# Design review: a minibinder for a Mucorineae phosphatidylglycerol/phosphatidylinositol transfer protein

Target transfer protein: MKAAYSFFFTFCVFFQAALAGVFDQLQFMKIISPTNGQSIEIGTNVTIQYAMQPTVYQSTSNGYAKNIVINFHKRTGDQKQEQIENICPTCPLAAKQDQYVTYTKQWTVPTNVTPGSYAFDFVETVQLRRGEITSSETVKVNIVD

Starting 78-residue binder: MKKKYYLLPDQYKSGDKKIINIKIVDDPDDDEPDIFIEINYKYDDDNDEDDILEEVLDYIYNAYGKDPYTDIYLEIIN

Co-folded model of the target and the binder:
């Protein structure tokens, strides 16, 4: 039962968070590529890569990832334009007990977009004890000719 | 400490659940912030707002590795 394991890890993480600071390995999903500000040529293949946190660490937040979606869209400053493409409507999110699992997807920038400021939104839905979080992390890219 | 916003529990209600929207940036004056995260948290109506805020801050810390008091600006947009 996850309760005993979650109780122990929640206790340890709580004390460590108060004393130690930031722990990257406690993220449900870690975005690896593209990187913020990356320039990408029109019509080229883009490596989209993320890693799922080990399940032993996911339980310390008393939650689990339910869904991952990656969207591509144009941006004007911090304003989203309409989505150009849903890259994977149900992205893989299976995790292992004691190691990160990296997922890689190749994606081609459509030839009919105009050069400019674009973004990928990495959207995860997480079930927590008191409710459900949908979190979207935006990775800004520059599409160039 | 960076700007802090409070939950306003009577501003929005959807059935038996409440919704809070949070925007997280590293620089609120930057048109293209390096950190840009949007959170929609849908939670049960019977929760204490302080508990909800604490759970969100723990999620941000655990999920993104950011200390909400020193590393980011958090804005509640409801």
């Amino acid at each position: 039962m996850k309760a005993a394991y979650s109780f122990f890890f929640t206790f340890c993480v709580f004390f460590q968070a108060a004393l130690a600071g930031v722990f990257d390995q406690l993220q449900f999903m870690k975005i690896i590529s593209p990187t913020n500000g990356q320039s990408i040529e029109i019509g080229t293949n883009v490596t989209i890569q993320y890693a799922m946190q080990p399940t032993v660490y996911q339980s310390t937040s008393n939650g689990y990832a339910k869904n991952i979606v990656i969207n591509f869209h144009k941006r004007t400053g911090d304003q989203k334009q309409e989505q150009i493409e849903n890259i994977c409507p149900t992205c893989p999110l299976a995790a292992k007990q004691d190691q990160y699992v990296t997922y890689t997807k190749q994606w081609t920038v459509p030839t009919n977009v105009t050069p400019g400021s674009y973004a990928f939104d990495f959207v995860e839905t997480v079930q927590l004890r008191r409710g459900e979080i949908t979190s979207s992390e935006t990775v800004k890219v520059n599409i160039v000719d | 400490m960076k700007k802090k916003y409070y939950l306003l529990p009577d501003q929005y209600k959807s059935g038996d659940k409440k919704i809070i929207n949070i925007k997280i940036v590293d620089d609120p004056d930057d048109d293209e912030p390096d950190i840009f995260i949007e959170i929609n948290y849908k939670y049960d109506d019977d929760n204490d707002e302080d508990d909800i805020l604490e759970e969100v801050l723990d999620y941000i810390y655990n999920a993104y590795g950011k200390d909400p008091y020193t590393d980011i600006y958090l804005e509640i947009i409801n």

The site is an exposed strand edge, target E132 to T138, which pairs with the binder's third strand through backbone hydrogen bonds. The binder's helix lies against target V126, L128 and R130. All structures here are generated by computer, and all effects on binding are predicted from them rather than measured.

## 1. K23→Q, F36→L, Y43→I and D51→Y

The binder bearing K23→Q, F36→L, Y43→I and D51→Y is predicted to underperform the start, which remains the running best. The changes remove salt bridges from binder K23 to target D78 and from binder D51 to target R130. Losing those charges may matter, but the variant has no reliable docked structure to inspect.

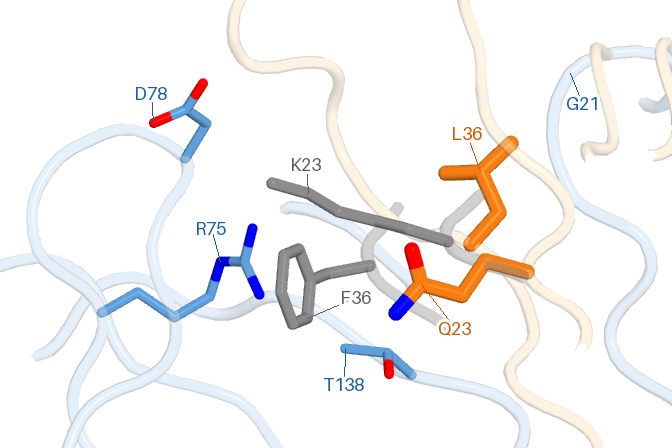
Binder F36→L and K23→Q with target G21, R75, D78 and T138, showing old side chains in gray, new ones in orange and target residues in blue. Each close-up shows one of several predicted models, with close polar atoms joined by dashes; only those that persist from model to model count as bonds in the text.

## 2. D34→E and N62→D

With D34→E and N62→D, the modelled complex strengthens, and this variant becomes the running best. The binder shifts, and its loop position 34 gives up faint contacts with target N36 and K140. Helix position 62 only grazes the target before and after, so the contacts do not explain the gain.

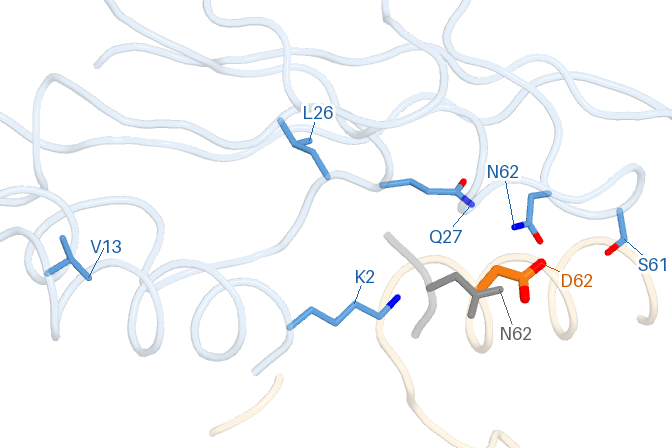
Binder N62→D with target L26, Q27, S61 and N62.

## 3. N47→D, D51→W, D62→Q and G65→Q

Introducing N47→D, D51→W, D62→Q and G65→Q strongly disfavors predicted binding. Target R130 loses its hydrogen bond with binder N47 and its salt bridge with binder D51, although the tryptophan still rests against it. As the binder moves, its E55 also releases target L128 and the backbone of R129 and R130. A new hydrogen bond from binder Q62 to target N62 apparently cannot compensate.

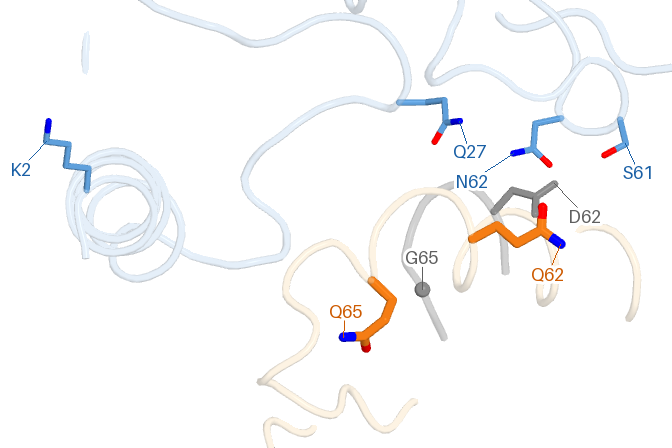
Binder D62→Q and G65→Q with target K2, Q27, S61 and N62.

## 4. N40→S and Y59→L

The binder bearing N40→S and Y59→L is predicted to fall far short of the running best, and its placement is uncertain. Binder N40 pairs with target T134 through its backbone, which serine could also do. The likelier cost is helix residue Y59, which covers target V126 and I133 and hydrogen-bonds to S135: leucine has neither its reach nor its hydroxyl.

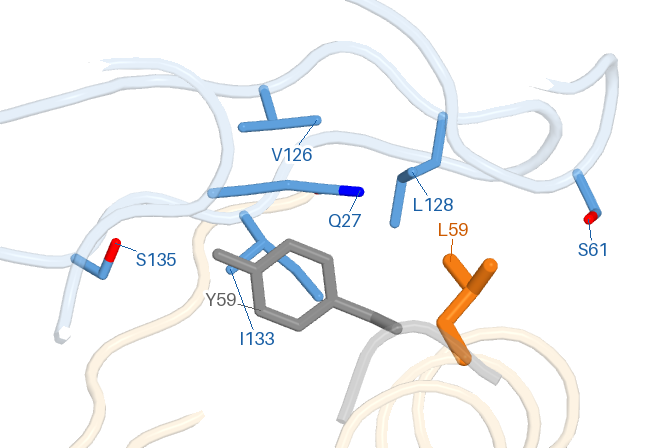
Binder Y59→L, laid onto the earlier pose, with target V126, L128, I133 and S135.

## 5. D51→T and G65→R

Owing to D51→T and G65→R, the complex is expected to weaken greatly. Threonine cannot replace the salt bridge from binder D51 to target R130. Binder G65 has no lasting target contact, though arginine might disturb the end of the helix. Without a dependable pose, both explanations are tentative.

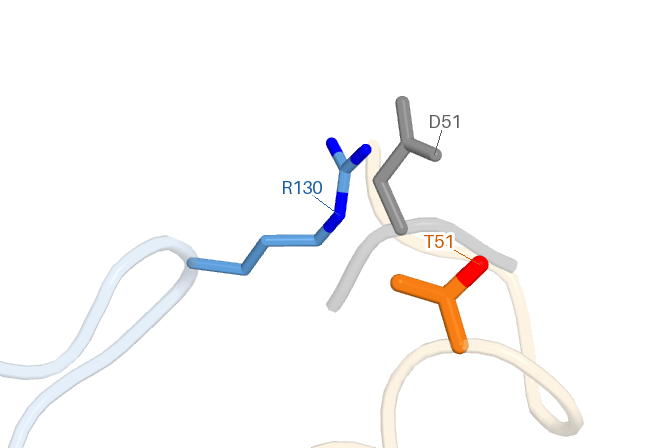
Binder D51→T with target R130.

## 6. E38→Y and D62→E

Placing E38→Y and D62→E in the binding region disfavors binding in the prediction. Binder Y38 pairs with the backbone of target S136, which the glutamate only brushes. The longer acid at binder position 62 meets target L26 and forms a backbone hydrogen bond with Q27. These added contacts leave the poorer result unexplained.

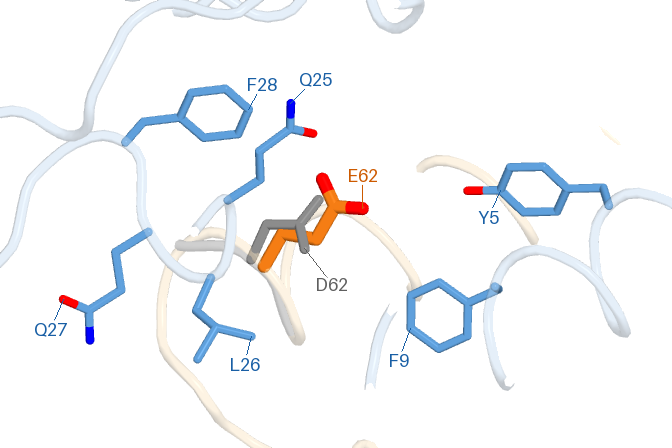
Binder D62→E with target Q25, L26, Q27 and F28, the old binder laid onto the new pose.

## 7. F36→V and I52→A

The binder bearing F36→V and I52→A is predicted to outperform the running best and takes its place. Binder V36 restores the backbone pairing with target T138 that F36 makes at the start but lacks in variant 2, while the smaller A52 largely withdraws from target R130. The binder resettles, and its D62 gains hydrogen bonds to target T60 and S61. Valine's preference for strands may help, though neither change is tested alone.

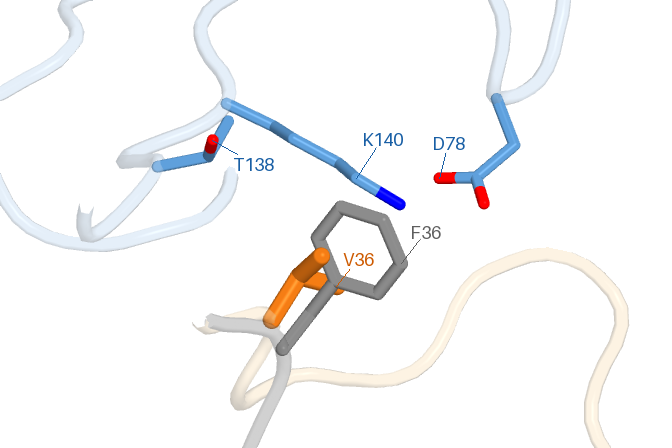
Binder F36→V with target D78, T138 and K140, the old binder laid onto the new pose.

## 8. K2→H, E32→R, P33→R and D62→A

With K2→H, E32→R, P33→R and D62→A, the computed complex weakens sharply. Reversing the charge at binder loop position 32 breaks a salt bridge to target R75. Alanine at 62 gives up hydrogen bonds to target S59, T60 and S61, along with packing against F28. These losses probably matter more than binder positions 2 and 33, which have little or no target contact.

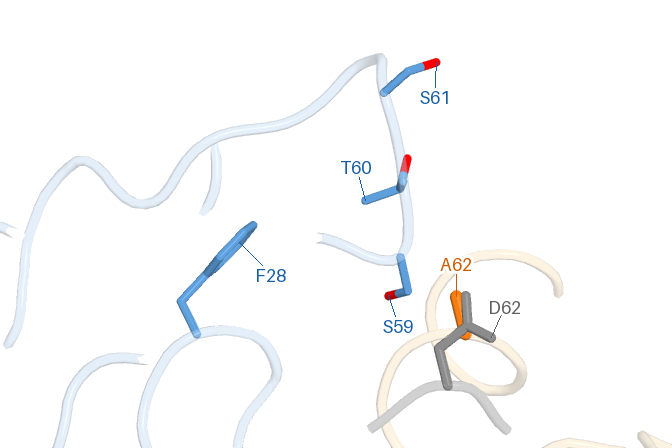
Binder D62→A with target F28, S59, T60 and S61.

## 9. Y41→F and A63→D

At the interface, Y41→F and A63→D together strongly disfavor predicted binding. Binder F41 keeps the tyrosine's contacts with target G131, E132 and I133 and adds L128 and R130. However, the pose changes, and binder positions 62 and 63 both leave target F28. A charged aspartate at 63 plausibly suits that aromatic surface less well than alanine.

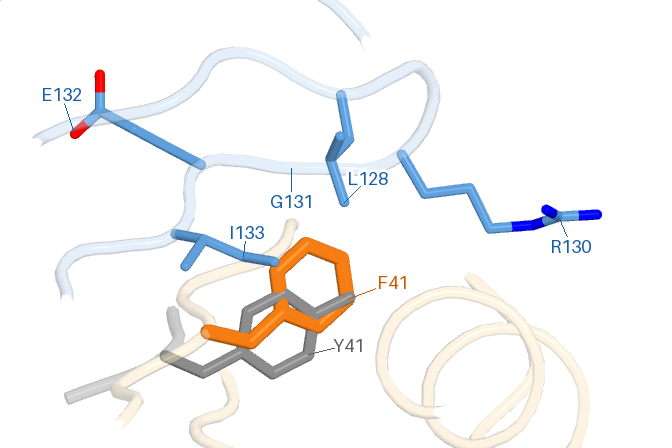
Binder Y41→F with target L128, R130, G131, E132 and I133.

## 10. P33→E, E38→Q, Y41→W and D44→W

The binder bearing P33→E, E38→Q, Y41→W and D44→W is predicted to do much worse than the running best. Three changes fall on the pairing strand, where tryptophan may be too bulky for the place Y41 occupies against target G131 to I133. No trustworthy arrangement emerges to confirm this.

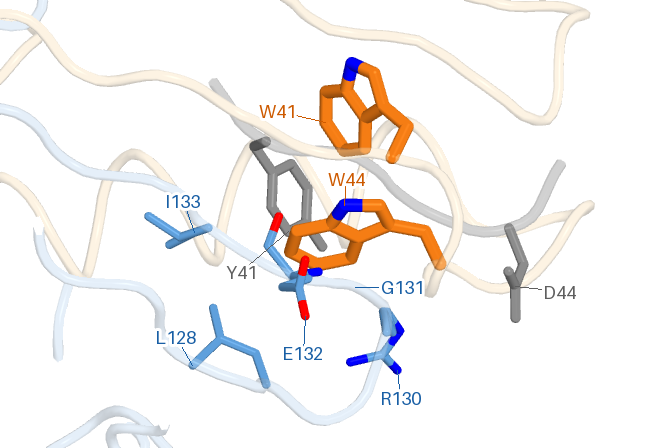
Binder Y41→W and D44→W, laid onto the earlier pose, with target L128 and R130 to I133.

## 11. K23→R and I37→L

Owing to K23→R and I37→L, the modelled complex weakens. Neither side chain at binder position 23 holds a target contact here. On the pairing strand, L37 still meets target E137 and adds F23, but the binder shifts, loosening the hold of its D51 and E55 on target R130. Binder E34 gains a salt bridge to target K140 yet approaches D78, which may repel it.

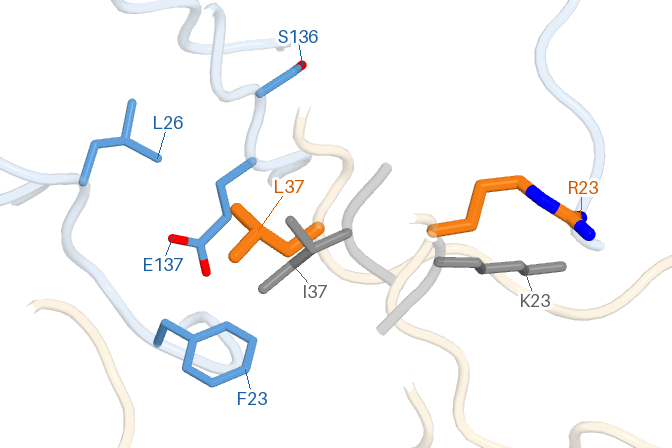
Binder I37→L and K23→R with target F23, L26, S136 and E137, the old binder laid onto the new pose.

## 12. K3→V, E34→H, D51→E and L53→W

Combining K3→V, E34→H, D51→E and L53→W heavily disfavors predicted binding and leaves the pose unresolved. Of the replaced binder residues, only D51 sits firmly against the target, at R130, and glutamate keeps its charge. A bulky W53 might disrupt the binder's own fold, but the contacts identify no cause.

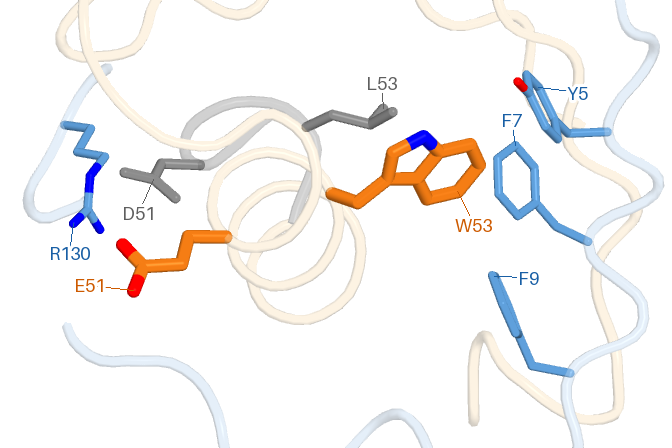
Binder D51→E and L53→W, laid onto the earlier pose, with target Y5, F7, F9 and R130.

## 13. N40→Y and D62→L

The binder bearing N40→Y and D62→L is expected to underperform the running best. Binder position 40 keeps its backbone bond to target T134. Leucine at 62 meets target L26 but cannot reproduce the aspartate's hydrogen bonds to target S59, T60 and S61, probably the costlier difference.

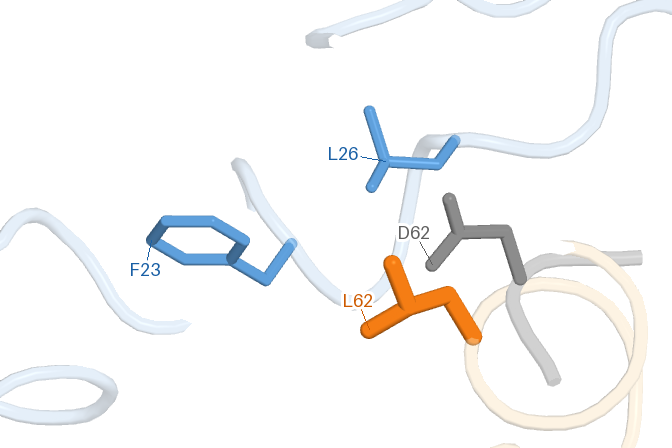
Binder D62→L with target F23 and L26, the old binder laid onto the new pose.

## 14. I37→R and D44→Y

With I37→R and D44→Y, the predicted complex becomes far weaker. Binder R37 turns packing against target E137 into a salt bridge and reaches F23, while position 44 still only skims target R130. The accompanying shift pulls binder Y59 and D62 off target F28, which may outweigh the new charge pair.

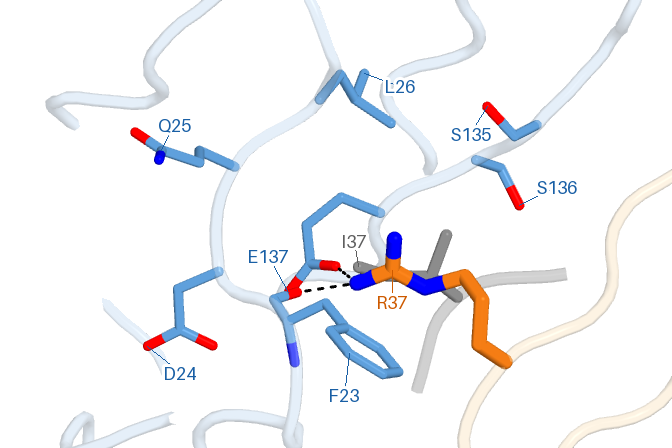
Binder I37→R with target F23, L26, S135 and E137.

## 15. N40→I, Y41→N, D51→W and E54→Q

Together, N40→I, Y41→N, D51→W and E54→Q strongly disfavor computed binding. The binder loses both the ring that lies against target G131 to I133 and the acid beside target R130. Either could matter, but the variant cannot be placed with confidence.

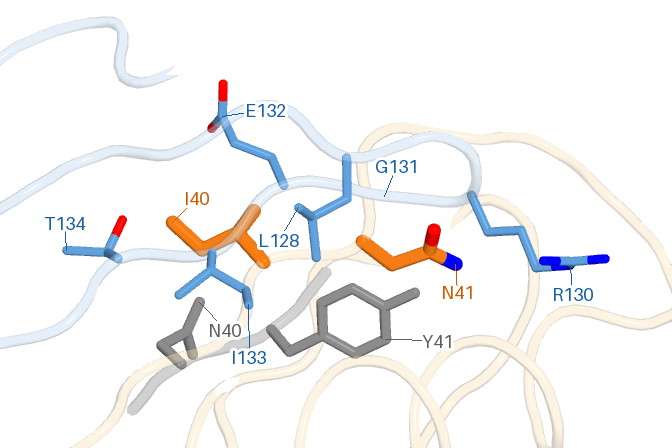
Binder Y41→N and N40→I, laid onto the earlier pose, with target L128 and R130 to T134.

## 16. K2→N, K3→I, L8→W and D62→L

The binder bearing K2→N, K3→I, L8→W and D62→L is predicted to trail the running best. The first three positions make no persistent target contact before or after. As in variant 13, binder L62 trades hydrogen bonds with target S59 to S61 for contact with L26, again suggesting a preference for aspartate.

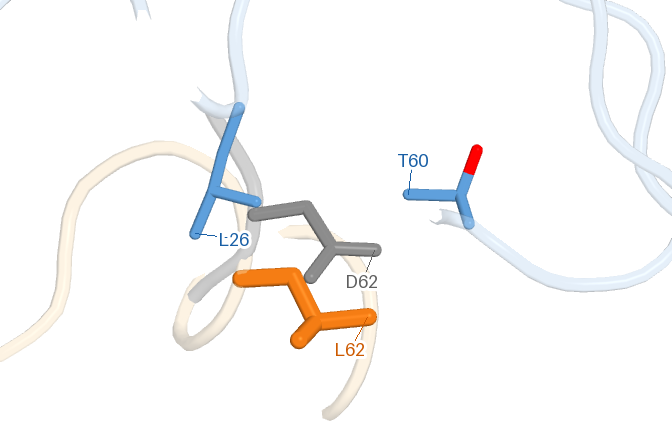
Binder D62→L with target L26 and T60, the old binder laid onto the new pose.

## 17. E32→W and V56→F

Owing to E32→W and V56→F, the complex is predicted to weaken. Binder W32 rests on target T76 and G77 at the cost of the salt bridge to R75. In the helix, F56 makes less contact with target I133 than valine does, and binder Y59 and D62 leave target F28. The larger ring may keep the helix from seating closely.

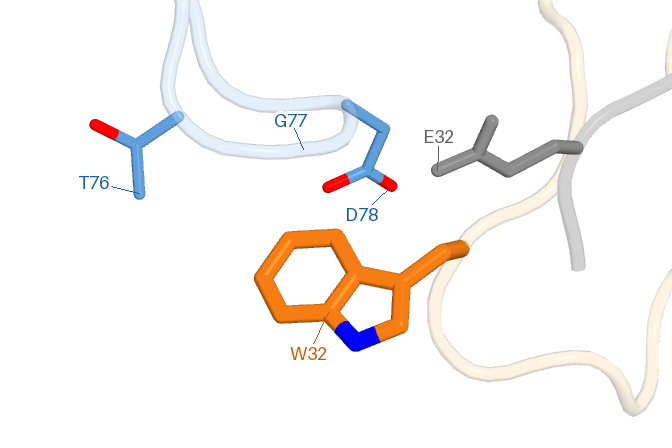
Binder E32→W with target T76, G77 and D78, the old binder laid onto the new pose.

## 18. K4→R, E34→D, D51→E and L57→M

Introducing K4→R, E34→D, D51→E and L57→M favors predicted binding, giving a new running best. Binder E51 stays against target R130 and regains a salt bridge, perhaps through its longer reach. Binder positions 4 and 57 have no stable target contact, and 34 still only brushes target N36. D51→E also appears in the much poorer variant 12, so the accompanying changes matter and it cannot take sole credit.

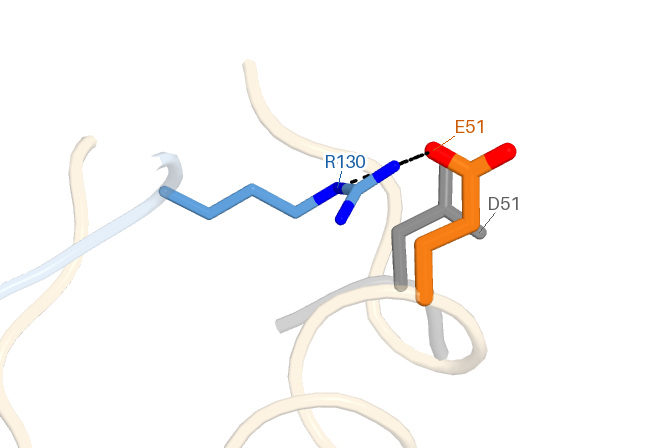
Binder D51→E with target R130.

## What this target wants from a binder

Variant 18 is the overall best and is predicted to be far better than the start. It carries K4→R, F36→V, D51→E, I52→A, L57→M and N62→D, with position 34 back at aspartate.

Final binder: MKKRYYLLPDQYKSGDKKIINIKIVDDPDDDEPDIVIEINYKYDDDNDEDEALEEVMDYIYDAYGKDPYTDIYLEIIN

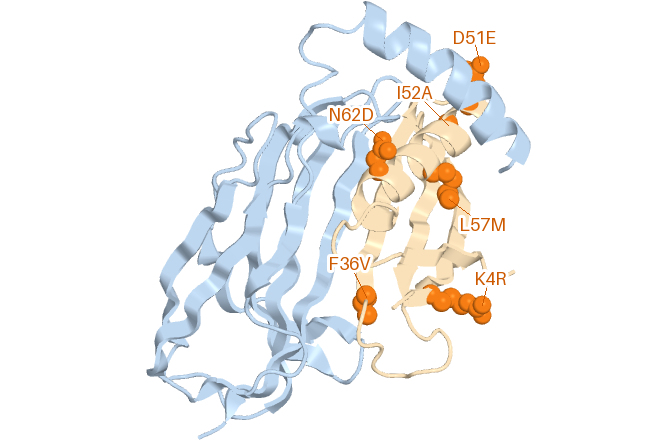
The final complex, with the target in pale blue, the binder in pale orange and side chains that differ from the start as orange spheres.

The predictions favor a strand that pairs binder positions 36, 38, 40 and 42 with target T138, S136, T134 and E132. The best design has β-branched residues at 36, 37 and 39, and tyrosine at 41 against target G131 and I133.

They also favor acids facing the target's arginines: binder E51 and E55 at R130, and binder E32 at R75. Along the helix, the preferred set is an aromatic Y59 over target F28, V126 and I133, a short acidic D62 bonding to target S59 to S61, and a small A63 against target F28.

Variants fare worse in the predictions when they remove the acid at binder position 32 or 51, replace I37, Y41, Y59 or D62, or put large aromatics at 53 or 56. Since every variant combines changes, these preferences are inferences. A new local contact appears to be a poor trade when it draws the helix away from target F28 or R130.